# Substitutions in an antibody Fv against an archaeal VRR-NUC protein

The starting design was an antibody Fv modelled against a VRR-NUC domain-containing protein from a Candidatus Bathyarchaeota archaeon. All structures and changes in binding described here were computed, not measured.

Target: MSKHRQAARIDANEKEIVKALRKIPNVTVQQGHDDLLCGYKGVTYWFEIKDPDKVFNKDGGFKKGAIKPSQEKLLENWTGHYQIVWELDQILKAMGICGT

Starting design: VH: QVQLVESGGGLVQPGGSLRLSCAASGLTSSFLYMNWVRQAPGKGLEWVSVIYGNGNTYYADSVKGRFTISRHNSKNTLYLEMNSLRPEDTAVYYCARANQRLNGAMDVWGQGTTVTVSS VL: DIQLTQSPSSLSASVGDRVTITCQASQDISRWLNWYQQKPGKAPKLLIYDASRLHTGVPSRFSASGSGTDFTFTISSLQPEDIATYYCQHDFNFPYGSVTFGGGTKVEIK

Modelled complex:
């Protein structure tokens, strides 16, 4: 298995999430290098898609070195929305999309 | 291994003030999502307030304007400042951690501290 | 505000009985509902999160299901140590906004 195939699997999970989001009426998606911006009903939502088993200890704290210092500072200081997620339903939750 | 211990409860007259503390230990990362939840004698659980990692706060309508949640980052300590106390504020007060890996479920609770507001 | 209505407010059952508790939300909250157990004189304990996921160390006799507005919590075979009050709670607004608990269901042994 080459590095190329591992990167493709990670991209495929994010790509499937982005594909699903773009099918939702009035949702816009802007992909960055390491992040995702979603627009909905006049609000911008900022996400990082991460594998929770690589990022979190069992107690919900971050594993050593699992996130960048800049990302940790965002979680603590950004007064808008910024969230680490790993599945579509969490993104829908943050945007309040559930049958409206 | 995360543990929460509340303190600062006691007997206070109506109109009085009290500050509760919640000391956290065993945290392996950020102290991001902390709640106060109270329970009046013989009654159910009532959410009181939350502070999120970025410092944003929210309150139940019953305490808005009278209670202030805050946090001391370097001490891993959560506070609830209670002003203009009323008899209906009499309760056991719990602090509880919302776990981000569990999408906000409160997986760690303290044992509570008792506040009695009585003349 | 999202209101949660639990039913029944109390019940009595025999050891070994199947116990069912319901929680109804005032709006669609998807799967974002949790269940807690509180024994007399103790702090609440998380049993189930995300509508149906068993928290670590919770016995398999506890289960839950539901989505949208209607949620069900079940004890498949009631044990003496299950005497407690059970609460539903939503985290639909996490990581921002407010939280609400249901009114609770007191479970006793006949």
């Amino acid at each position: 298995m080459s590095k190329h195939r591992q990167a493709a699997r990670i991209d495929a999970n994010e790509k499937e999430i982005v594909k699903a989001l773009r099918k939702i009426p009035n949702v816009t998606v802007q992909q960055g290098h390491d992040d995702l911006l979603c627009g909905y009903k006049g609000v911008t939502y900022w996400f990082e898609i991460k594998d929770p088993d690589k990022v979190f200890n069992k107690d919900g704290g971050f594993k050593k070195g699992a996130i960048k210092p800049s990302q940790e500072k965002l979680l603590e200081n950004w007064t808008g929305h910024y969230q680490i997620v790993w599945e579509l339903d969490q993104i829908l939750k943050a945007m309040g999309i559930c049958g409206t | 291994q995360v543990q929460l211990v509340e303190s600062g409860g006691g007997l206070v007259q109506p109109g009085g003030s009290l500050r509760l503390s919640c000391a956290a230990s065993g945290l392996t990362s950020s102290f991001l999502y902390m709640n106060w939840v109270r329970q009046a004698p013989g009654k159910g659980l009532e959410w009181v307030s939350v502070i999120y990692g970025n410092g944003n706060t929210y309150y139940a309508d019953s305490v808005k304007g009278r209670f202030t949640i805050s946090r001391h980052n370097s001490k891993n300590t959560l506070y609830l400042e209670m002003n203009s106390l009323r008899p209906e504020d009499t309760a056991v007060y719990y602090c509880a951690r919302a776990n981000q890996r569990l999408n906000g479920a409160m997986d760690v609770w303290g044992q509570g501290t008792t506040v009695t507001v009585s003349s | 505000d999202i209101q949660l209505t639990q039913s029944p407010s109390s019940l009595s059952a025999s050891v070994g009985d199947r116990v069912t508790i319901t929680c109804q939300a005032s709006q669609d909250i998807s799967r974002w509902l949790n269940w807690y157990q509180q024994k007399p004189g103790k702090a609440p304990k998380l049993l189930i999160y995300d509508a149906s996921r068993l928290h670590t160390g919770v016995p398999s006799r506890f289960s839950a299901s539901g989505s949208g507005t209607d949620f069900t919590f079940t004890i498949s075979s009631l044990q003496p140590e299950d005497i407690a009050t059970y609460y539903c709670q939503h985290d639909f607004n996490f990581p921002y906004g407010s939280v609400t608990f249901g009114g609770g269901t007191k479970v006793e042994i006949k």

Binder residues carry H: or L: for the heavy or light chain, and target residues have no prefix. Numbering is sequential along each chain.

The heavy chain sat against a target loop, with H:T28, H:S29, H:R97 and H:Q100 spread between F56 and F62. H:R101 formed a salt bridge with D53, and H:N54 reached W78 and T79. The light chain met a charged, largely helical patch, where L:R31 paired with E87 and D89, L:D91 paired with K93, and L:W32 lay against the helix.

## 1. H:S29->D + L:R31->D

H:S29 in CDR-H1 had rested on G61 and F62, hydrogen bonding to the F62 backbone, while L:R31 in CDR-L1 had bridged E87 and D89. Carrying aspartate at both positions, the binder was predicted to attach far less firmly, and the starting design was retained.

No reliable pose emerged. Charge repulsion from E87 and D89 was a plausible cause, but either substitution could have done the damage.

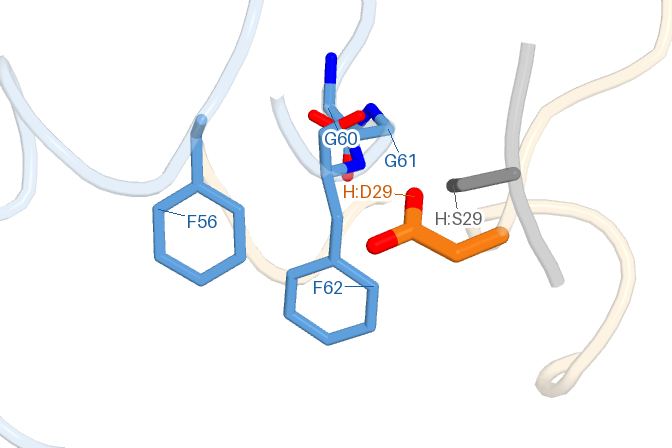
H:S29->D is laid onto the earlier pose near F56, G61 and F62, with the old side chain gray, the new one orange and target residues blue. These views use one predicted model apiece and draw its polar contacts as dashes; a bond that most other predictions lack is treated as absent in the text.

## 2. H:G104->F

H:G104 in CDR-H3 had made no lasting contact with the target. Phenylalanine strengthened predicted binding and was carried forward.

The ring settled against Q83, while L:P95 lost its contact there and the L:D91 backbone lost its hydrogen bond to K93. The gain may have come from added packing, or simply from replacing a flexible glycine.

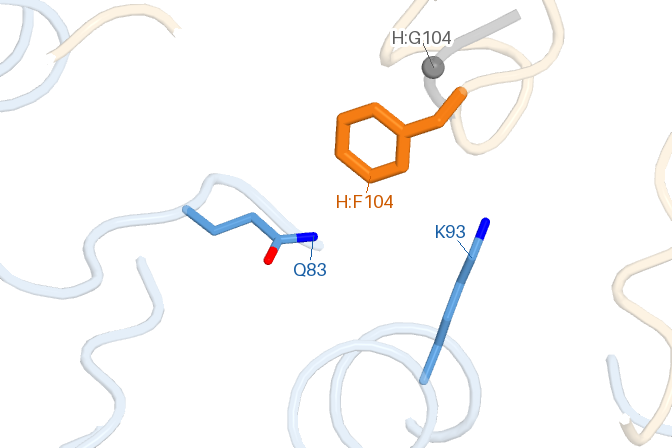
H:G104->F is shown with Q83 and K93.

## 3. H:T28->S

In the best design so far, H:T28 of CDR-H1 only grazed G61 and F62. With serine, predicted affinity rose, and the substitution was kept.

The serine made no steady contact itself, but H:S30 gained a hydrogen bond to the G61 backbone. Removing threonine's methyl group may have let the loop settle more favorably.

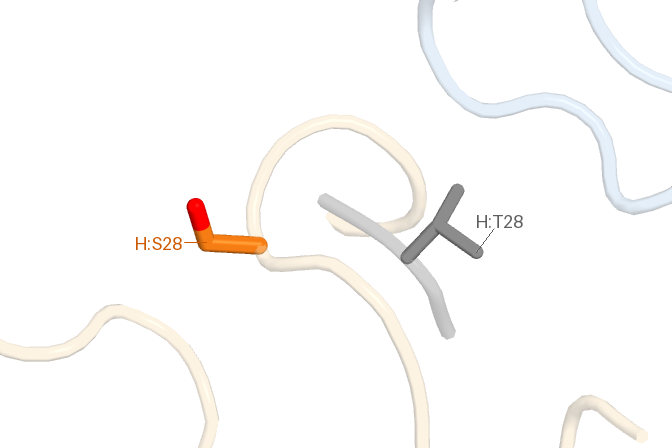
H:T28->S is shown with the old binder laid onto the new pose and no target residue close enough to draw.

## 4. L:F92->Y

L:F92 in CDR-L3 had leaned on C98. Applied to this binder, tyrosine was predicted to be roughly neutral for binding, and it was not adopted.

The ring still touched C98, and its hydroxyl found no partner on the target. Elsewhere, L:Y96 gained contact with A94 and the H:N103 backbone lost its hydrogen bond to K93.

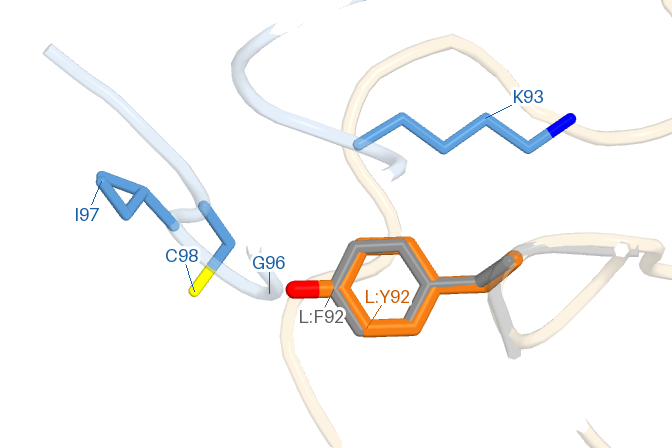
L:F92->Y is shown with K93, G96, I97 and C98.

## 5. L:W32->N

L:W32 in CDR-L1 had covered D89, Q90 and K93. The asparagine variant bound far worse in the prediction and was discarded.

Asparagine reached only K93, and the pose shifted. New contacts formed, including a hydrogen bond from H:Q100 to the I84 backbone, but H:Q100 left F56 and H:S30 lost its bond to G61. The broad indole probably seated the binder on the helix in a way a small amide could not.

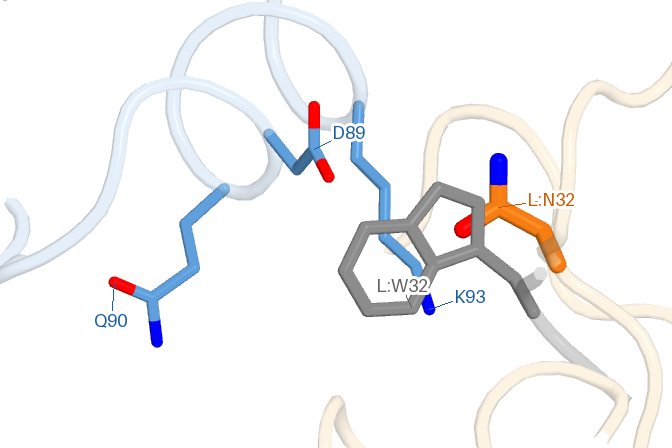
L:W32->N is shown with D89, Q90 and K93.

## 6. H:N54->W

H:N54 in CDR-H2 had touched N77 and W78 and hydrogen bonded with the L75 and W78 backbones. Carrying tryptophan, the binder was expected to attach about as firmly, so asparagine stayed.

Tryptophan lay against E76 and N77, its backbone bonding with that of E76, while H:N56 moved its hydrogen bond from the T79 backbone to that of W78. One set of contacts had apparently been traded for a comparable one.

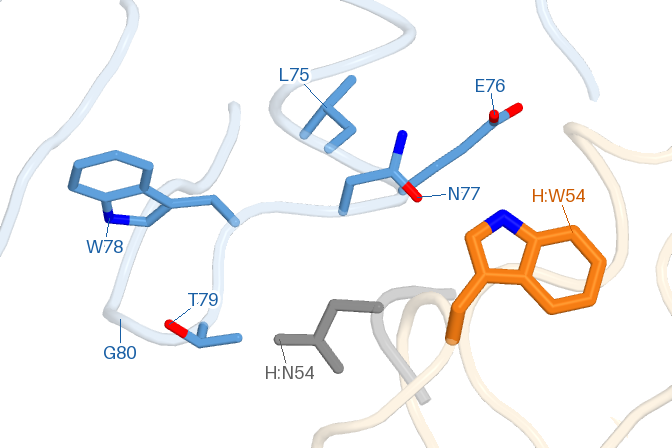
H:N54->W is shown beside L75 through G80.

## 7. H:Q100->R

H:Q100 in CDR-H3 had rested against F56. Arginine greatly weakened computed binding and was rejected.

The binder took a different pose, with arginine touching L75 and hydrogen bonding to the backbones of L74, L75, W78, G80 and Y82. The longer, charged side chain may have fitted poorly beside F56. New hydrogen bonds can mislead when the whole interface has moved.

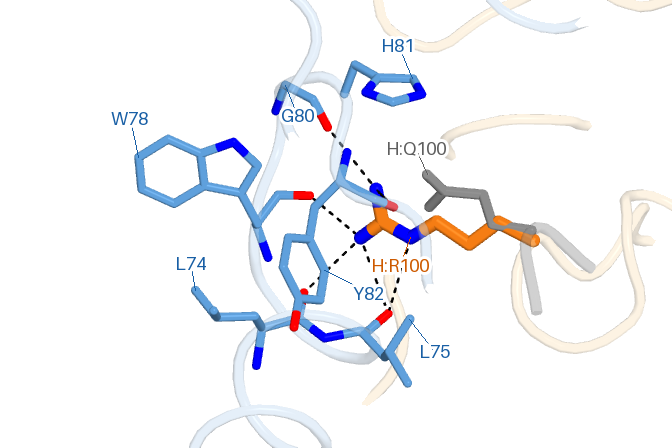
H:Q100->R is shown near L74, L75, W78, G80 and Y82, with the old binder laid onto the new pose.

## 8. L:D28->S + L:R31->E

In CDR-L1, L:D28 had touched C98, and L:R31 had formed salt bridges with E87 and D89. This variant's predicted affinity sank far below that of the best design so far, and both substitutions were dropped.

Serine merely brushed C98 and T100, while glutamate sat close to the likewise negative D89. As in variant 1, charge reversal was the likely culprit, though it was not tested alone.

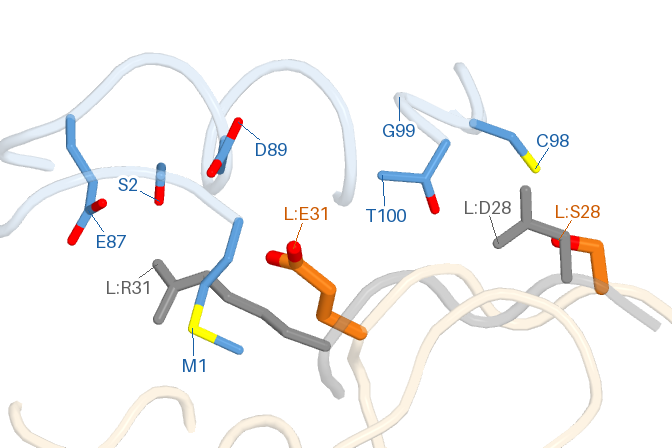
L:D28->S + L:R31->E is shown with target residues including E87, D89, C98 and T100.

## 9. H:F104->D

By this stage H:F104 made only glancing contact with Q83 and K93. Aspartate was predicted to be about neutral for binding, and phenylalanine remained.

Aspartate just reached K93. H:S28 gained hydrogen bonds to N57 and D59, while H:S29 lost its packing against F62 and H:S30 its bond to G61. The tie suggested that the gain in variant 2 owed more to replacing glycine than to the ring.

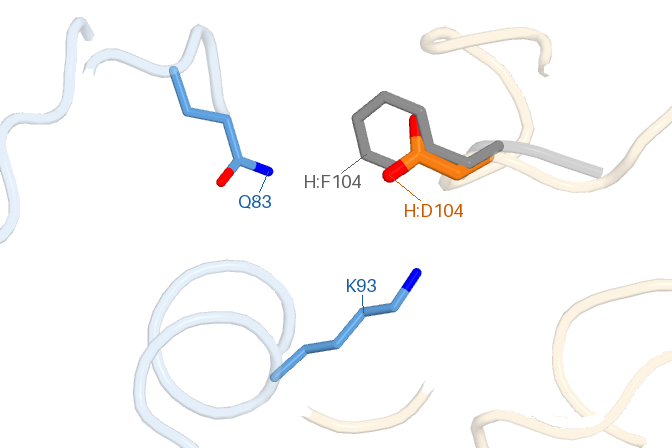
H:F104->D is shown with Q83 and K93.

## 10. H:F104->N + L:D91->R

H:F104 had skimmed Q83 and K93, while L:D91 in CDR-L3 held K93 through a salt bridge and, once again, a backbone hydrogen bond. The variant was modelled as binding far worse and was set aside.

It gave no dependable pose. Since H:F104 had tolerated a small polar replacement, suspicion fell on placing a positive arginine against K93, although that effect was not isolated.

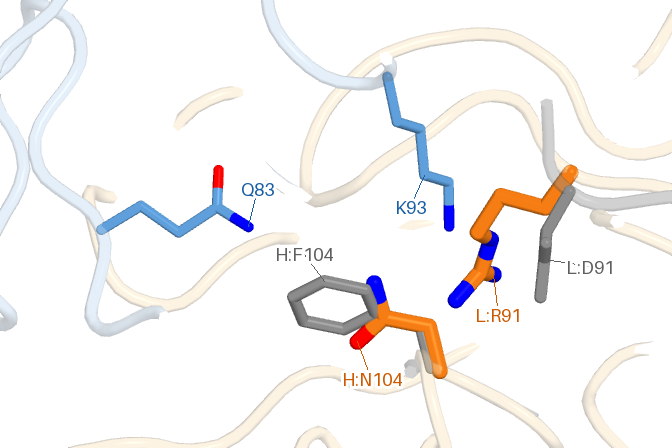
H:F104->N + L:D91->R is laid onto the earlier pose beside Q83 and K93.

## 11. L:R31->Y

L:R31 had paired with E87 and D89. Carrying tyrosine, the binder was predicted to attach with about equal firmness, and arginine was retained.

Tyrosine lay against D89 and hydrogen bonded to it, while L:Y96 lost contact with Y45. A neutral hydrogen bond donor seemed able to stand in for the salt bridges.

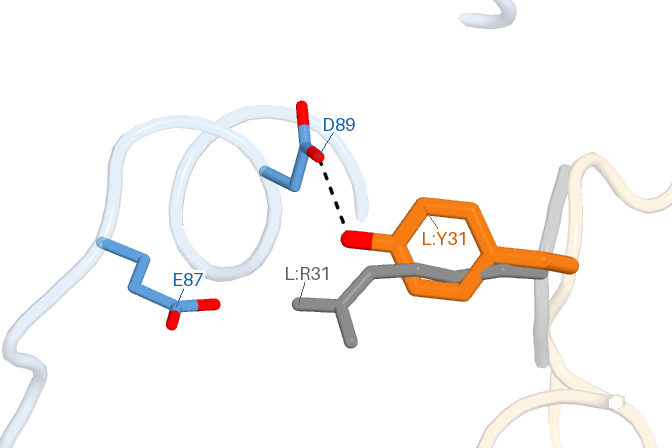
L:R31->Y is shown with E87 and D89.

## 12. H:N54->S + H:G55->R

In CDR-H2, H:N54 had engaged L75, N77 and W78, whereas H:G55 had no stable contact. Together the substitutions strengthened predicted binding, and both were carried forward.

Serine hydrogen bonded to N77 and the E76 backbone, and arginine bonded to the N77 backbone while resting on T79. H:N56 switched its bond from the T79 backbone to that of W78, and H:L32 moved from F62 to L75. The pair probably suited the exposed backbone here, but neither could be credited alone.

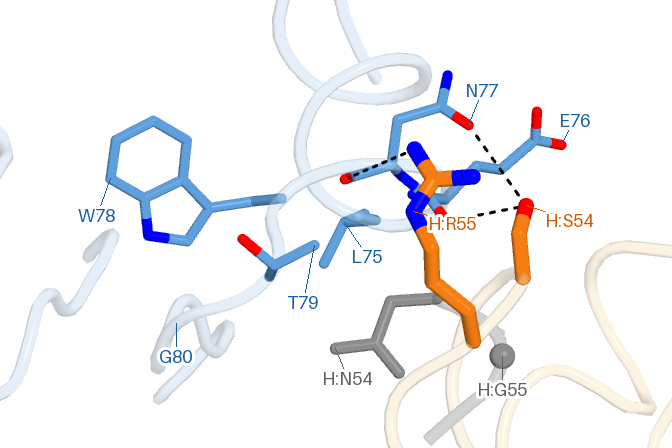
H:N54->S + H:G55->R is shown beside L75 through G80.

## 13. L:D28->F

L:D28 had sat against C98. The phenylalanine variant's predicted affinity stayed about level with the best design so far, which was retained.

The ring touched C98, but L:F92 lost its own contact there, perhaps cancelling any benefit.

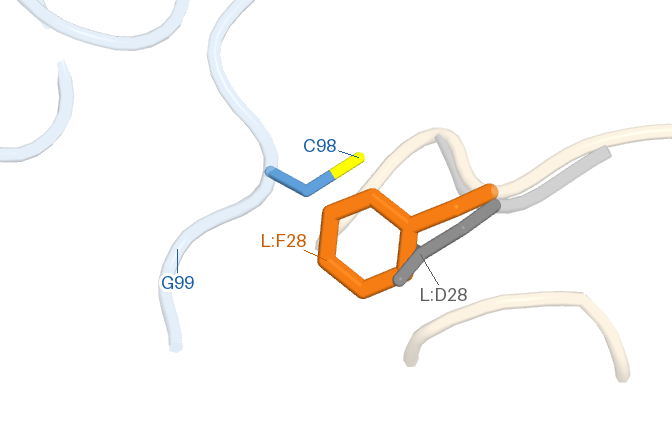
L:D28->F is shown with C98 and G99.

## 14. L:R31->Y

With the new CDR-H2 in place, L:R31 still bridged E87 and D89. Applied to this binder, tyrosine was again predicted to be about neutral and was not kept.

It made the same packing contact and hydrogen bond with D89, supporting the reading of variant 11. Elsewhere, H:S54 lost its bond to N77.

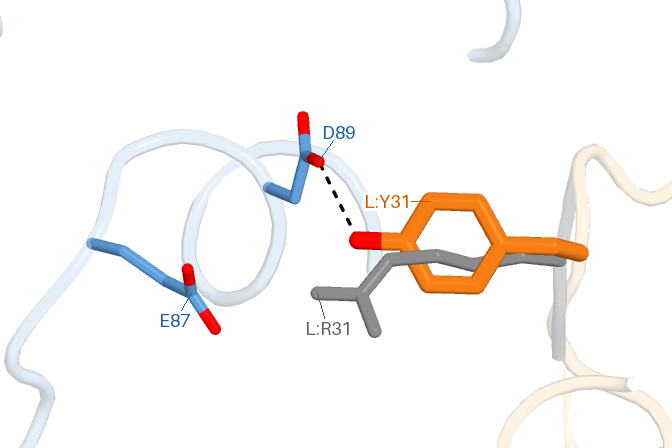
L:R31->Y is shown beside E87 and D89.

## 15. H:R97->S + L:F92->L

H:R97 in CDR-H3 had hydrogen bonded to the D59 backbone, and L:F92 by now spanned G96, I97 and C98. The variant was predicted to bind worse and was discarded.

Serine made no steady contact, and leucine kept only G96 and C98. H:N99 picked up a bond to the D59 backbone, but H:S30 lost its bond to G61 and H:R101 left W86. Shorter reach at either substituted position could have explained the decline.

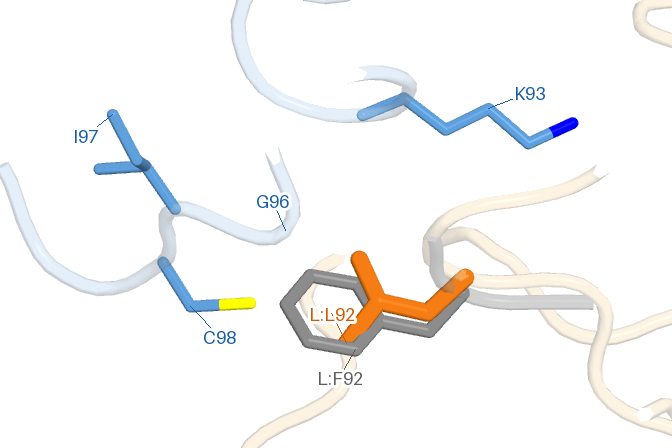
L:F92->L is shown with K93, G96, I97 and C98.

## 16. L:D28->Y

L:D28 still rested on C98. Carrying tyrosine, the binder was expected to attach about as firmly, so aspartate stayed.

Tyrosine touched C98 and G99 and hydrogen bonded to the G99 backbone, while L:F92 lost I97. As in variant 13, a ring here seemed to come at the expense of L:F92.

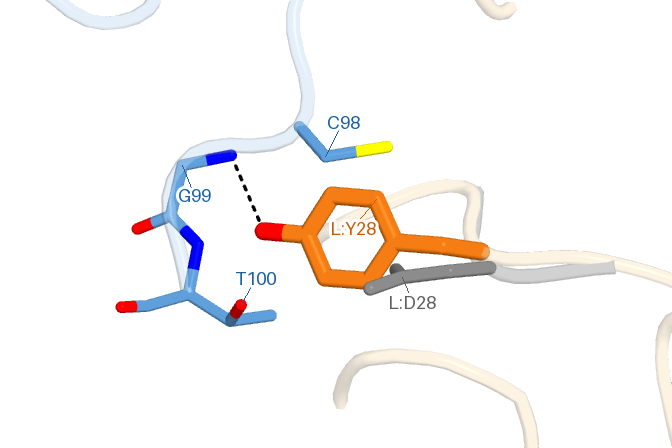
L:D28->Y is shown with C98, G99 and T100.

## The resulting design and what the target favors

The best design overall: VH: QVQLVESGGGLVQPGGSLRLSCAASGLSSSFLYMNWVRQAPGKGLEWVSVIYGSRNTYYADSVKGRFTISRHNSKNTLYLEMNSLRPEDTAVYYCARANQRLNFAMDVWGQGTTVTVSS VL: DIQLTQSPSSLSASVGDRVTITCQASQDISRWLNWYQQKPGKAPKLLIYDASRLHTGVPSRFSASGSGTDFTFTISSLQPEDIATYYCQHDFNFPYGSVTFGGGTKVEIK

It carried H:T28->S + H:N54->S + H:G55->R + H:G104->F and was predicted to bind far better than the start, with a confidently modelled interface.

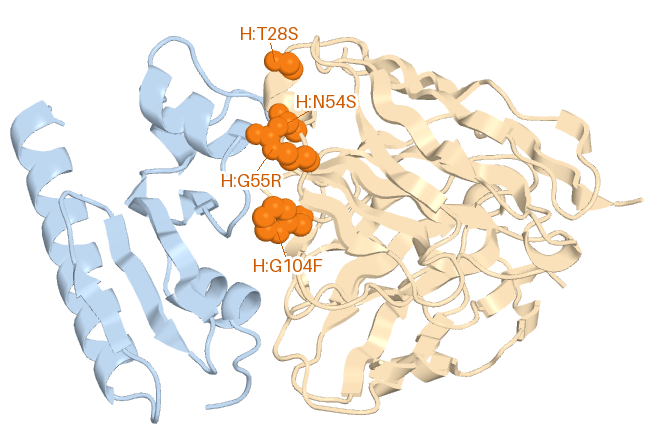
The final complex is shown with the target pale blue, the binder pale orange and the side chains that differ from the start as orange spheres.

On the light chain, the predictions favored a broad aromatic at L:W32, an acid at L:D91 facing K93, and arginine or tyrosine at L:R31 facing D89. L:F92 accepted either phenylalanine or tyrosine, while rings at L:D28 brought no net gain.

On the heavy chain, they favored serine over threonine at H:S28, a residue other than glycine at H:F104, and the hydrogen-bonding pair H:S54 and H:R55 along E76 to T79. They also supported keeping H:Q100 against F56 and, less certainly, the long H:R97 reaching D59.

The changes to avoid were shrinking L:W32, putting arginine at H:Q100 and, judging from paired substitutions, placing like charges opposite E87, D89 or K93.